The target is a bacterial DUF4265 domain-containing protein.

Target sequence: MSDCKILLTYLDSEGNCRMESVWATSVGAYYKIDNIPFFAPNIALGDLVSVEEDEGELHFDRLIEPSGHSTIQMIFFNESDVVRIAKVLEGFGCTWEGSHIRSLISVNVPKEVNYISVRNYLEIGEKEGRWSYKEACLAHKQK

Starting minibinder: QELPADEVKPAEEAAKNHVQIPLQSPFRKGGQVYDRAFVMELEGQPVLVASKNNGETHYYRVEPEKAEAIKILLQ

Modelled complex:
């Protein structure tokens, strides 16, 4: 069970500083990431990270040990597609989380899942104009 | 939906007025990976501007509702 929140700070495409909080579980001196970030880069579910405390809040400091999982952040151009397509991604072995923005989801691609198969599927829908996506954390090794 | 060659120069000129930084998460479109991306308006139409680190830049005309979604993804 997650026992704390960690603030992830990142820059958007226009250079504005933004923050996103994620749940984490304490592991000794470090923290294991327990949810899939919707915006922040370079973080995946299960990553072991360090934090810096500032005014009672925990801020991401650095990656200690990667989980090996990858993170995809994607937005659908039709909200009615979200659950149906998320179930297809579950069929590949992925998990996902919905956000307060109904068309925006985060996707965890476990290290055991064939990443190329997932990316090929995502490319099809992107080319068909059904969604856009970012490879926020690409931990999978190719082939 | 990529802009035709005769529309590229006006788009290129308009894009010069935007401050942008490299994306921290690579953006994929049309089988390509882009290191910078933003949405601007050109003559009342949204245009996605997407660039690689080597300066290669592509301009895509985008429907207004899709442009708004892409802006959310890129924030």
């Amino acid at each position: 069970m997650s026992d704390c929140k960690i603030l992830l700070t990142y820059l958007d495409s226009e250079g504005n500083c933004r923050m996103e909080s994620v749940w984490a579980t304490s592991v000794g001196a470090y923290y294991k990431i327990d949810n899939i970030p919707f915006f922040a880069p370079n973080i995946a579910l299960g990553d072991l990270v360090s934090v810096e405390e500032d005014e009672g809040e925990l801020h991401f400091d650095r990656l200690i040990e990667p989980s090996g999982h990858s993170t995809i952040q994607m937005i659908f151009f039709n909200e009615s597609d979200v659950v149906r397509i998320a179930k297809v991604l579950e069929g590949f072995g992925c998990t996902w989380e919905g956000s307060h923005i109904r068309s925006l989801i985060s996707v965890n691609v476990p290290k055991e899942v064939n990443y190329i198969s997932v990316r090929n599927y995502l490319e099809i829908g992107e080319k068909e104009g059904r969604w856009s996506y970012k490879e926020a954390c690409l931990a999978h090794k190719q082939k | 939906q990529e802009l035709p060659a005769d529309e590229v120069k006006p788009a290129e000129e308009a894009a010069k007025n935007h401050v942008q930084i490299p994306l921290q998460s690579p953006f994929r479109k049309g089988g390509q990976v882009y290191d910078r991306a933003f949405v601007m308006e050109l003559e009342g139409q949204p245009v996605l501007v997407a660039s690689k680190n080597n300066g290669e830049t592509h301009y895509y005309r985008v429907e207004p509702e899709k442009a708004e979604a892409i802006k959310i993804l890129l924030q």

Every structure and effect described here is a computed prediction, and no binding was measured.

## Trial 1: position 19

Q: The binder's loop residue Val19 has no steady target contact. What does Val19→Ile do?

A: It scores level with the incumbent, the best design so far, which is replaced only when outscored. Ile19 makes no steady contact either.

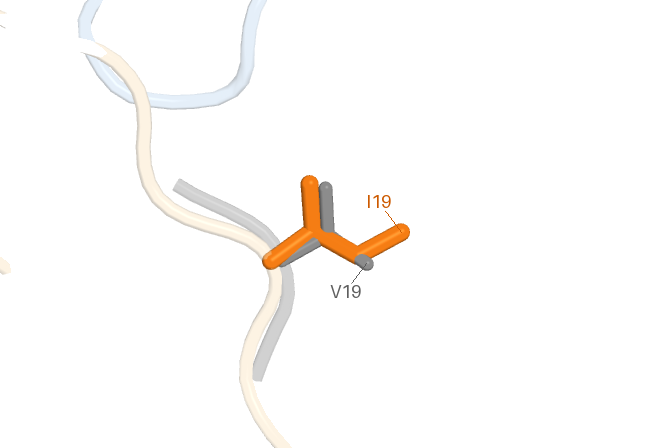
Val19→Ile, with no target residue close enough to draw; close-ups show old side chains gray, new ones orange and target residues blue. Each close-up shows one of several predicted models, with close polar atoms joined by dashes; the discussion ignores those that don't recur across predictions.

## Trial 2: positions 23 and 31

Q: In the binder's loops, Leu23 rests against target Ser13, and Gly31's backbone hydrogen-bonds to target Glu123. How does Leu23→Met/Gly31→Leu fare?

A: It is a predicted loss. Both contacts survive and Leu31 also packs against Glu123, while binder Gln24 leaves target Leu11. These changes do not clearly explain the drop.

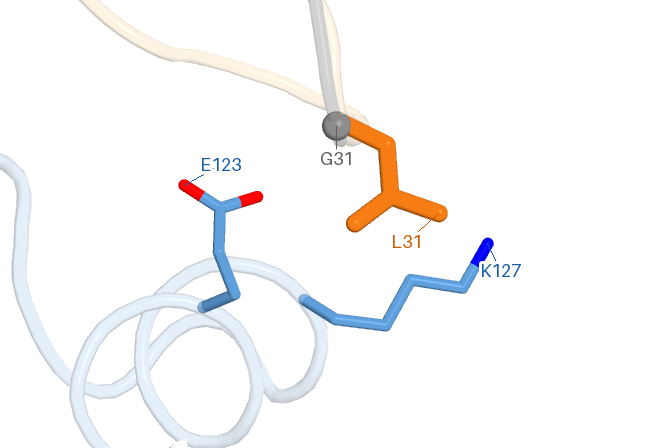
Gly31→Leu with target Glu123 and Lys127.

## Trial 3: positions 21 and 72

Q: Binder Ile21 touches target Leu11 and Gly15 and bonds backbone to backbone with Ser13. The binder's helical Ile72 meets target Ile75. What follows from Ile21→Tyr/Ile72→Leu?

A: The prediction hardly moves. Tyr21 trades the backbone bond and Leu11 for packing along target Ser13, Glu14 and Gly15, perhaps an even exchange. Leu72 still meets Ile75.

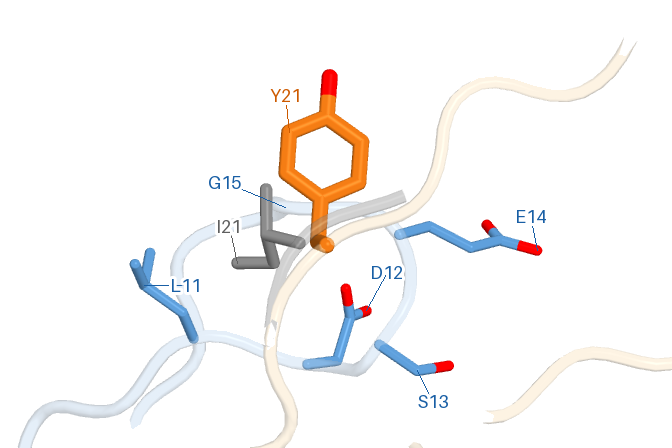
Ile21→Tyr beside target Leu11 through Gly15.

## Trial 4: positions 23 and 29

Q: Binder Leu23 touches target Ser13, and the binder's strand residue Lys29 forms a salt bridge with target Glu126. What about Leu23→Phe/Lys29→Glu?

A: The variant scores below the incumbent. Phe23 has no steady contact, Glu29 faces a like charge in Glu126, and binder Gln24 and Gly31 lose contacts. Repulsion is a plausible cause, though it is not isolated.

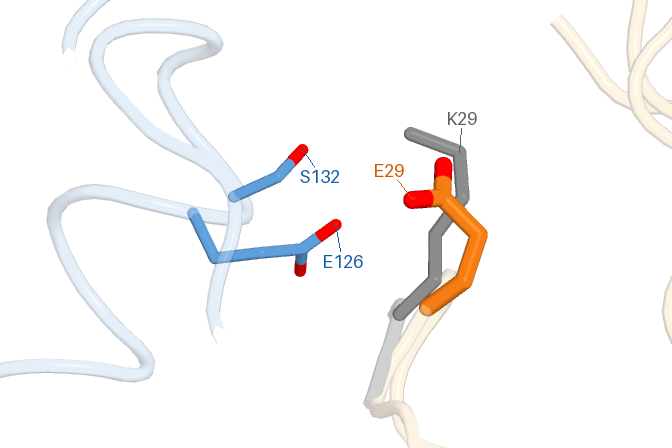
Lys29→Glu with target Glu126 and Ser132.

## Trial 5: position 27

Q: The binder's strand residue Phe27 only grazes target Ser132, Tyr133 and Lys134. What does Phe27→Asn do?

A: The predicted loss is large. The binder adopts a different pose, with no steady contact from Asn27. The aromatic ring may support the binder's own structure, positioning the strand.

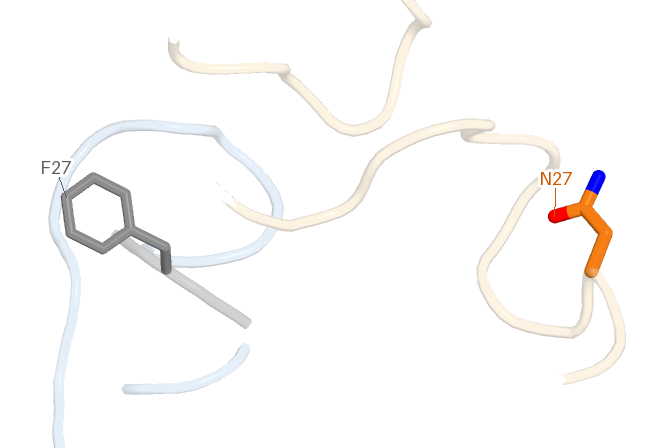
Phe27→Asn, with the old binder laid onto the new pose and no target residue close enough to draw.

## Trial 6: positions 26 and 73

Q: Binder Pro26 shares a backbone hydrogen bond with target Glu135. The binder's helical Leu73 packs against target Gln73, Met74, Ile75, Ser132, Tyr133 and Lys134. How does Pro26→Leu/Leu73→Pro fare?

A: By the model, it is far less likely to bind, and no reliable pose emerges. Proline could disturb the helix and forfeit leucine's broad packing, though Leu26 may contribute.

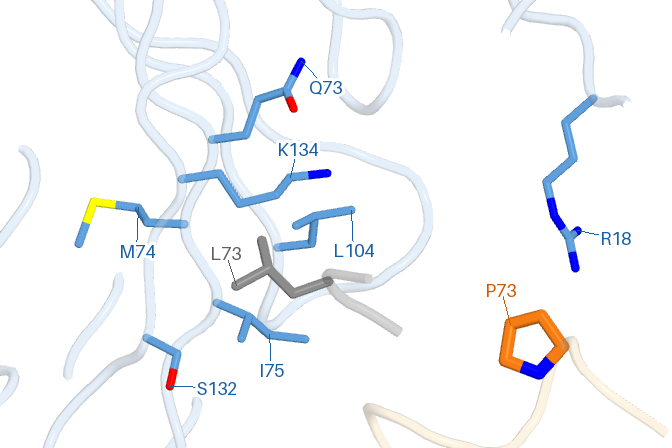
Leu73→Pro, laid onto the earlier pose, near target Gln73, Met74, Ile75, Ser132 and Lys134.

## Trial 7: positions 27 and 28

Q: Next to Phe27 and its light contacts, binder Arg28 forms salt bridges with target Glu123 and Glu135 and packs against Arg119 and Tyr133. What comes of Phe27→Glu/Arg28→Trp?

A: It scores far below the incumbent, and the model cannot place it confidently. Losing Phe27 could be enough, as in trial 5, so tryptophan's role is unclear.

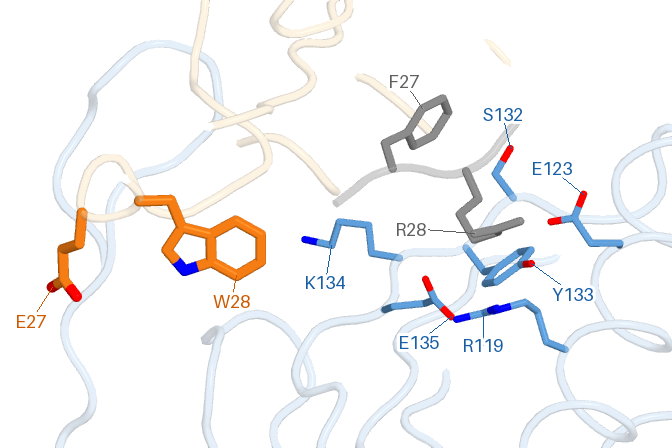
Phe27→Glu/Arg28→Trp, laid onto the earlier pose, near target Arg119, Glu123, Tyr133 and Glu135.

## Trial 8: position 66

Q: The binder's helical Lys66 lies against target Phe77 and hydrogen-bonds to the Gly129 backbone. Does Lys66→Arg change anything?

A: The score is essentially unchanged. Arg66 keeps both interactions and adds packing against Gly129, so either long, basic side chain seems adequate.

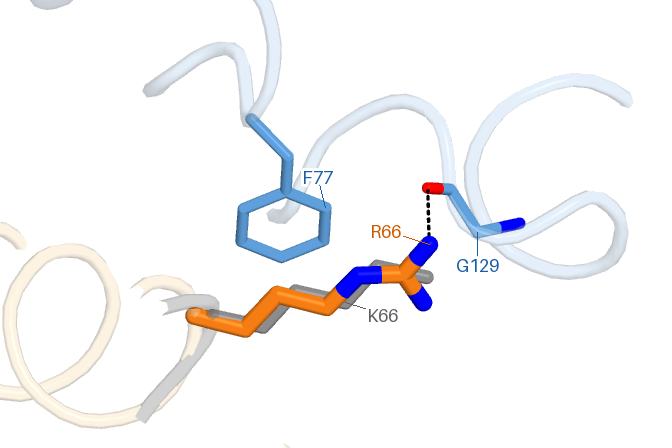
Lys66→Arg with target Phe77 and Gly129.

## Trial 9: positions 28 and 31

Q: Binder Arg28 pairs with target Glu123 and Glu135, and Gly31's backbone bonds to Glu123. What does Arg28→Leu/Gly31→Arg do?

A: It ties with the incumbent. The salt bridges and Gly31's bond vanish, but Leu28 packs along target Tyr133, Lys134 and Glu135, bonding to Tyr133's backbone, while Arg31 touches Glu123. Packing and relief from the like-charged target Arg119 may compensate.

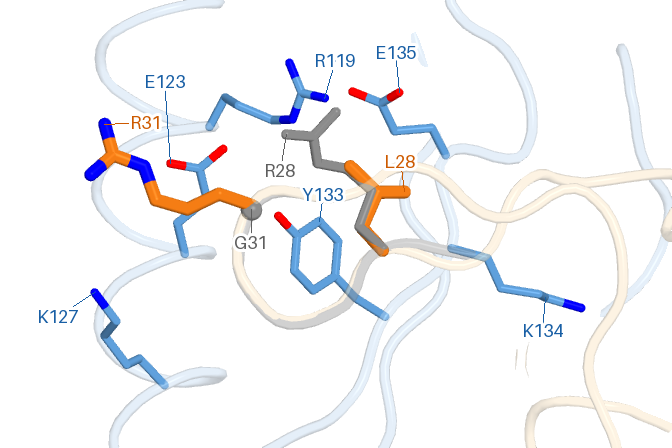
Arg28→Leu/Gly31→Arg with target Arg119, Glu123, Tyr133, Lys134 and Glu135.

## Trial 10: positions 29 and 69

Q: Binder Lys29 pairs with target Glu126, and the binder's helical Ala69 touches target Ile75 and Phe77. How does Lys29→Leu/Ala69→Lys fare?

A: The model finds binding less likely. Leu29 only brushes Glu126. Lys69 keeps alanine's contacts, reaches target Ser103 and bonds to the Phe76 backbone. The missing salt bridge may be responsible, but so may a charge beside hydrophobic residues.

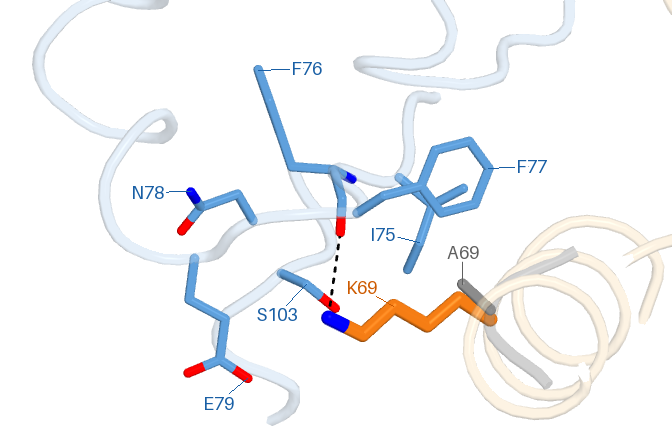
Ala69→Lys with target Ile75, Phe76, Phe77 and Ser103.

## Trial 11: positions 28 and 31

Q: Binder Arg28 bridges target Glu123 and Glu135, while Gly31's backbone bonds to Glu123. What follows from Arg28→Lys/Gly31→Ala?

A: A large predicted loss follows. Lys28 retains the salt bridges, and Ala31 has no steady contact. Trial 9 gave up Gly31's bond without penalty, so the contacts leave this drop unexplained.

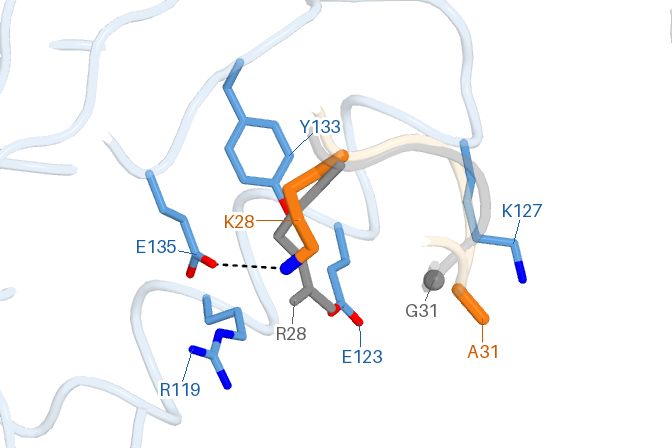
Arg28→Lys/Gly31→Ala with target Arg119, Glu123, Tyr133 and Glu135.

## Trial 12: position 69

Q: Binder Ala69 sits against target Ile75 and Phe77. What does Ala69→Leu do?

A: There is no clear predicted gain or loss. Leu69 touches the same residues, suggesting that this hydrophobic patch has room for more bulk without requiring it.

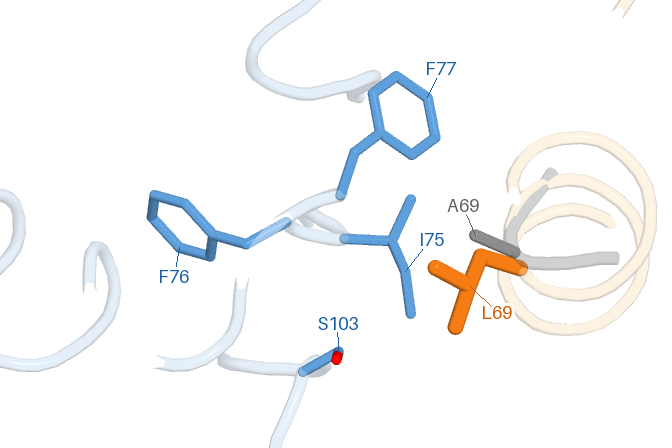
Ala69→Leu with target Ile75, Phe76, Phe77 and Ser103.

## Trial 13: positions 20 and 29

Q: The binder's loop residue Gln20 grazes target Ser13, and Lys29 pairs with target Glu126. What about Gln20→Leu/Lys29→Asn?

A: This scores below the incumbent. Leu20 lacks steady contact, Asn29 scarcely reaches Glu126, and binder Ser25 and Gly31 lose contacts. Every Lys29 replacement so far has scored lower, implicating the salt bridge, although each came with another substitution.

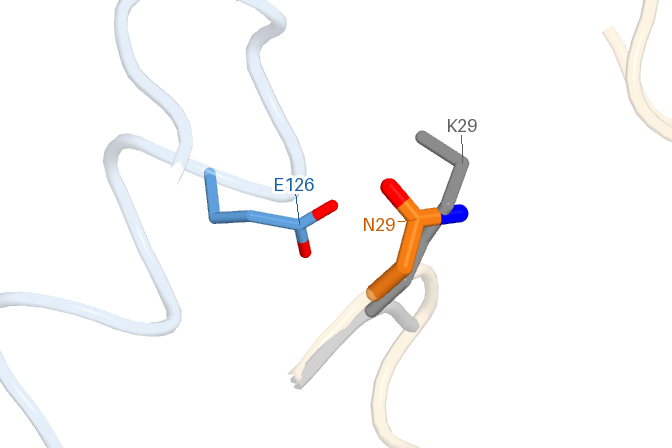
Lys29→Asn with target Glu126.

## Trial 14: positions 28 and 66

Q: Binder Arg28 engages target Arg119, Glu123, Tyr133 and Glu135, and Lys66 meets target Phe77 and Gly129. How does Arg28→Ile/Lys66→Met fare?

A: Binding becomes much less likely by the model, which finds no dependable pose. Methionine cannot donate lysine's hydrogen bond, and isoleucine may fit less well than leucine did. Either could matter.

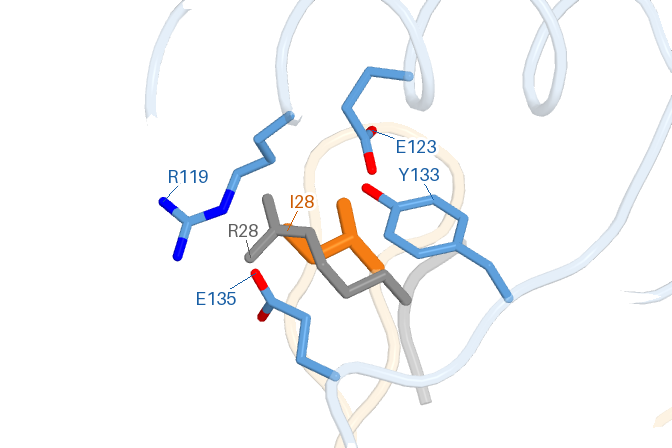
Arg28→Ile, laid onto the earlier pose, with target Arg119, Glu123, Tyr133 and Glu135.

## Trial 15: position 20

Q: Binder Gln20 makes only glancing contact with target Ser13. What does Gln20→Ser do?

A: It scores above the incumbent and replaces it. Ser20 itself just brushes target Ser13 and Glu14, but binder His18 gains a hydrogen bond to Glu14, while Gln24 stops packing against target Leu11. The smaller residue may let the loop settle more favorably.

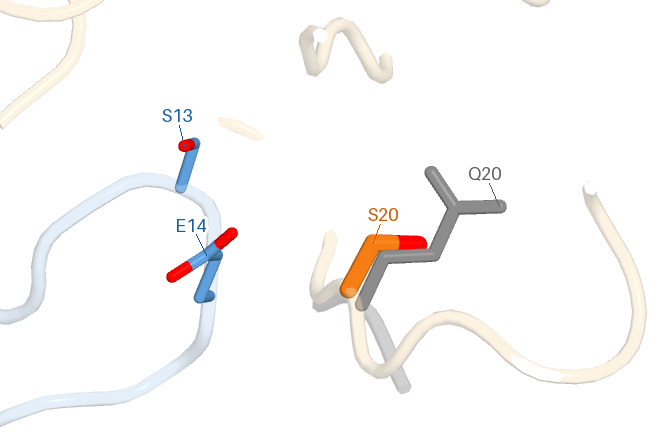
Gln20→Ser with target Ser13 and Glu14.

## Trial 16: positions 21 and 66

Q: Binder Ile21 touches target Leu11, Ser13 and Gly15, and Lys66 meets target Phe77 and Gly129. What comes of Ile21→Val/Lys66→Arg?

A: It scores level with the Ser20 incumbent. Val21 keeps the backbone bond to Ser13 and shifts its packing from Leu11 toward target Ser13 and Glu14. Arg66 behaves as before, so both substitutions appear conservative.

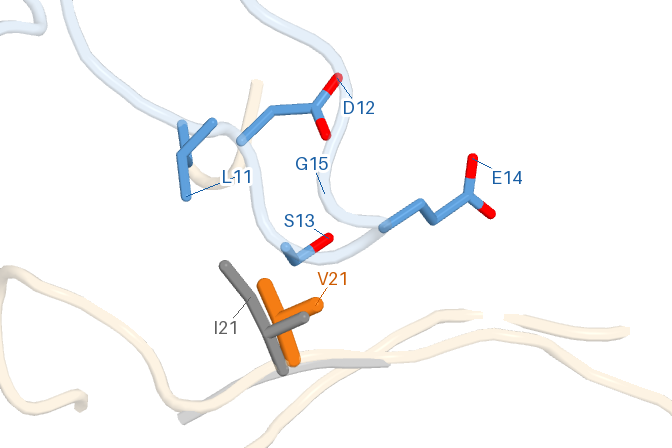
Ile21→Val beside target Leu11 through Gly15.

## Trial 17: positions 19 and 21

Q: Binder Val19 now skims target Ser13 and Glu14, while Ile21 packs against target Leu11 and Gly15. What does Val19→Lys/Ile21→Ser do?

A: The prediction holds steady. Lys19 grazes target Glu14 and Asn16, and Ser21 touches Glu14 while keeping the Ser13 backbone bond. Binder His18 loses its bond as Gln24 regains Leu11. Neither position seems to need a hydrophobic side chain.

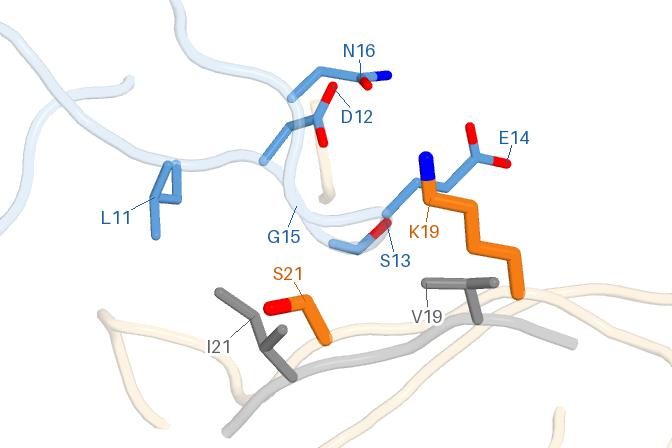
Val19→Lys/Ile21→Ser beside target Leu11 through Asn16.

## Trial 18: positions 26 and 69

Q: Binder Pro26 meets target Glu135 through the backbone, and Ala69 touches target Ile75 and Phe77. How does Pro26→Asn/Ala69→Leu fare?

A: It is a predicted gain and becomes the incumbent. Asn26 keeps the backbone bond and adds packing and further hydrogen bonding with Glu135, while Leu69 retains alanine's partners. Binder Gln24 switches its hydrogen bond from target Leu11 to Asn42, Ser25 leaves target Ala136, and Arg28 loses its salt bridge to target Glu123. Leu69 alone was neutral, which points to Asn26, though that test predates Ser20.

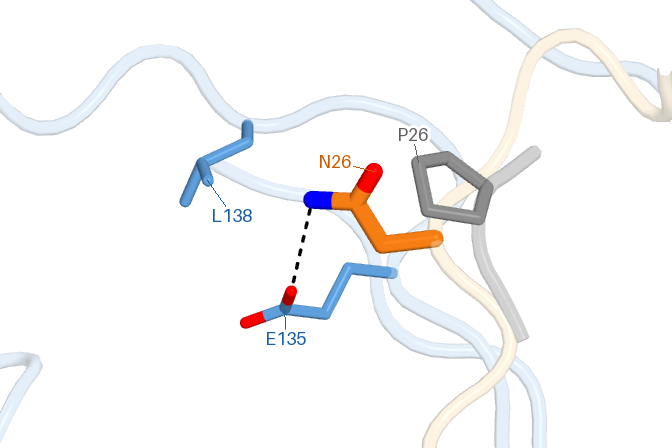
Pro26→Asn with target Glu135 and Leu138.

## The resulting design

The best design carries Gln20→Ser/Pro26→Asn/Ala69→Leu. It scores far above the start, and its predicted interface is confident.

Final sequence: QELPADEVKPAEEAAKNHVSIPLQSNFRKGGQVYDRAFVMELEGQPVLVASKNNGETHYYRVEPEKAELIKILLQ

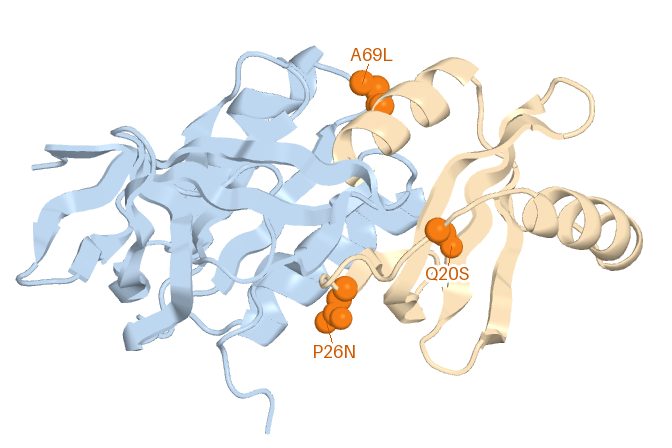
The final complex, with the target pale blue, the binder pale orange and side chains that differ from the start as orange spheres.

## What the target wants

The predictions favor a binder strand running along target Tyr133 to Glu135, with asparagine at binder position 26, phenylalanine at 27 and lysine at 29 facing target Glu126. Arginine suits position 28, although leucine is tolerated alongside Arg31.

On the binder's helix, they favor hydrophobic residues at 69, 70, 72 and 73 over the surface around target Ile75 and Phe77, with lysine or arginine at 66 reaching target Gly129. In the binder's loop, small polar serine is preferred at 20, while 19 and 21 accept varied side chains.

The modelled results argue against a polar replacement for Phe27. Less certainly, since these changes came in pairs, they discourage removing the positive charge at 29 or 66, putting proline at 73, and assuming that lysine can stand in for Arg28.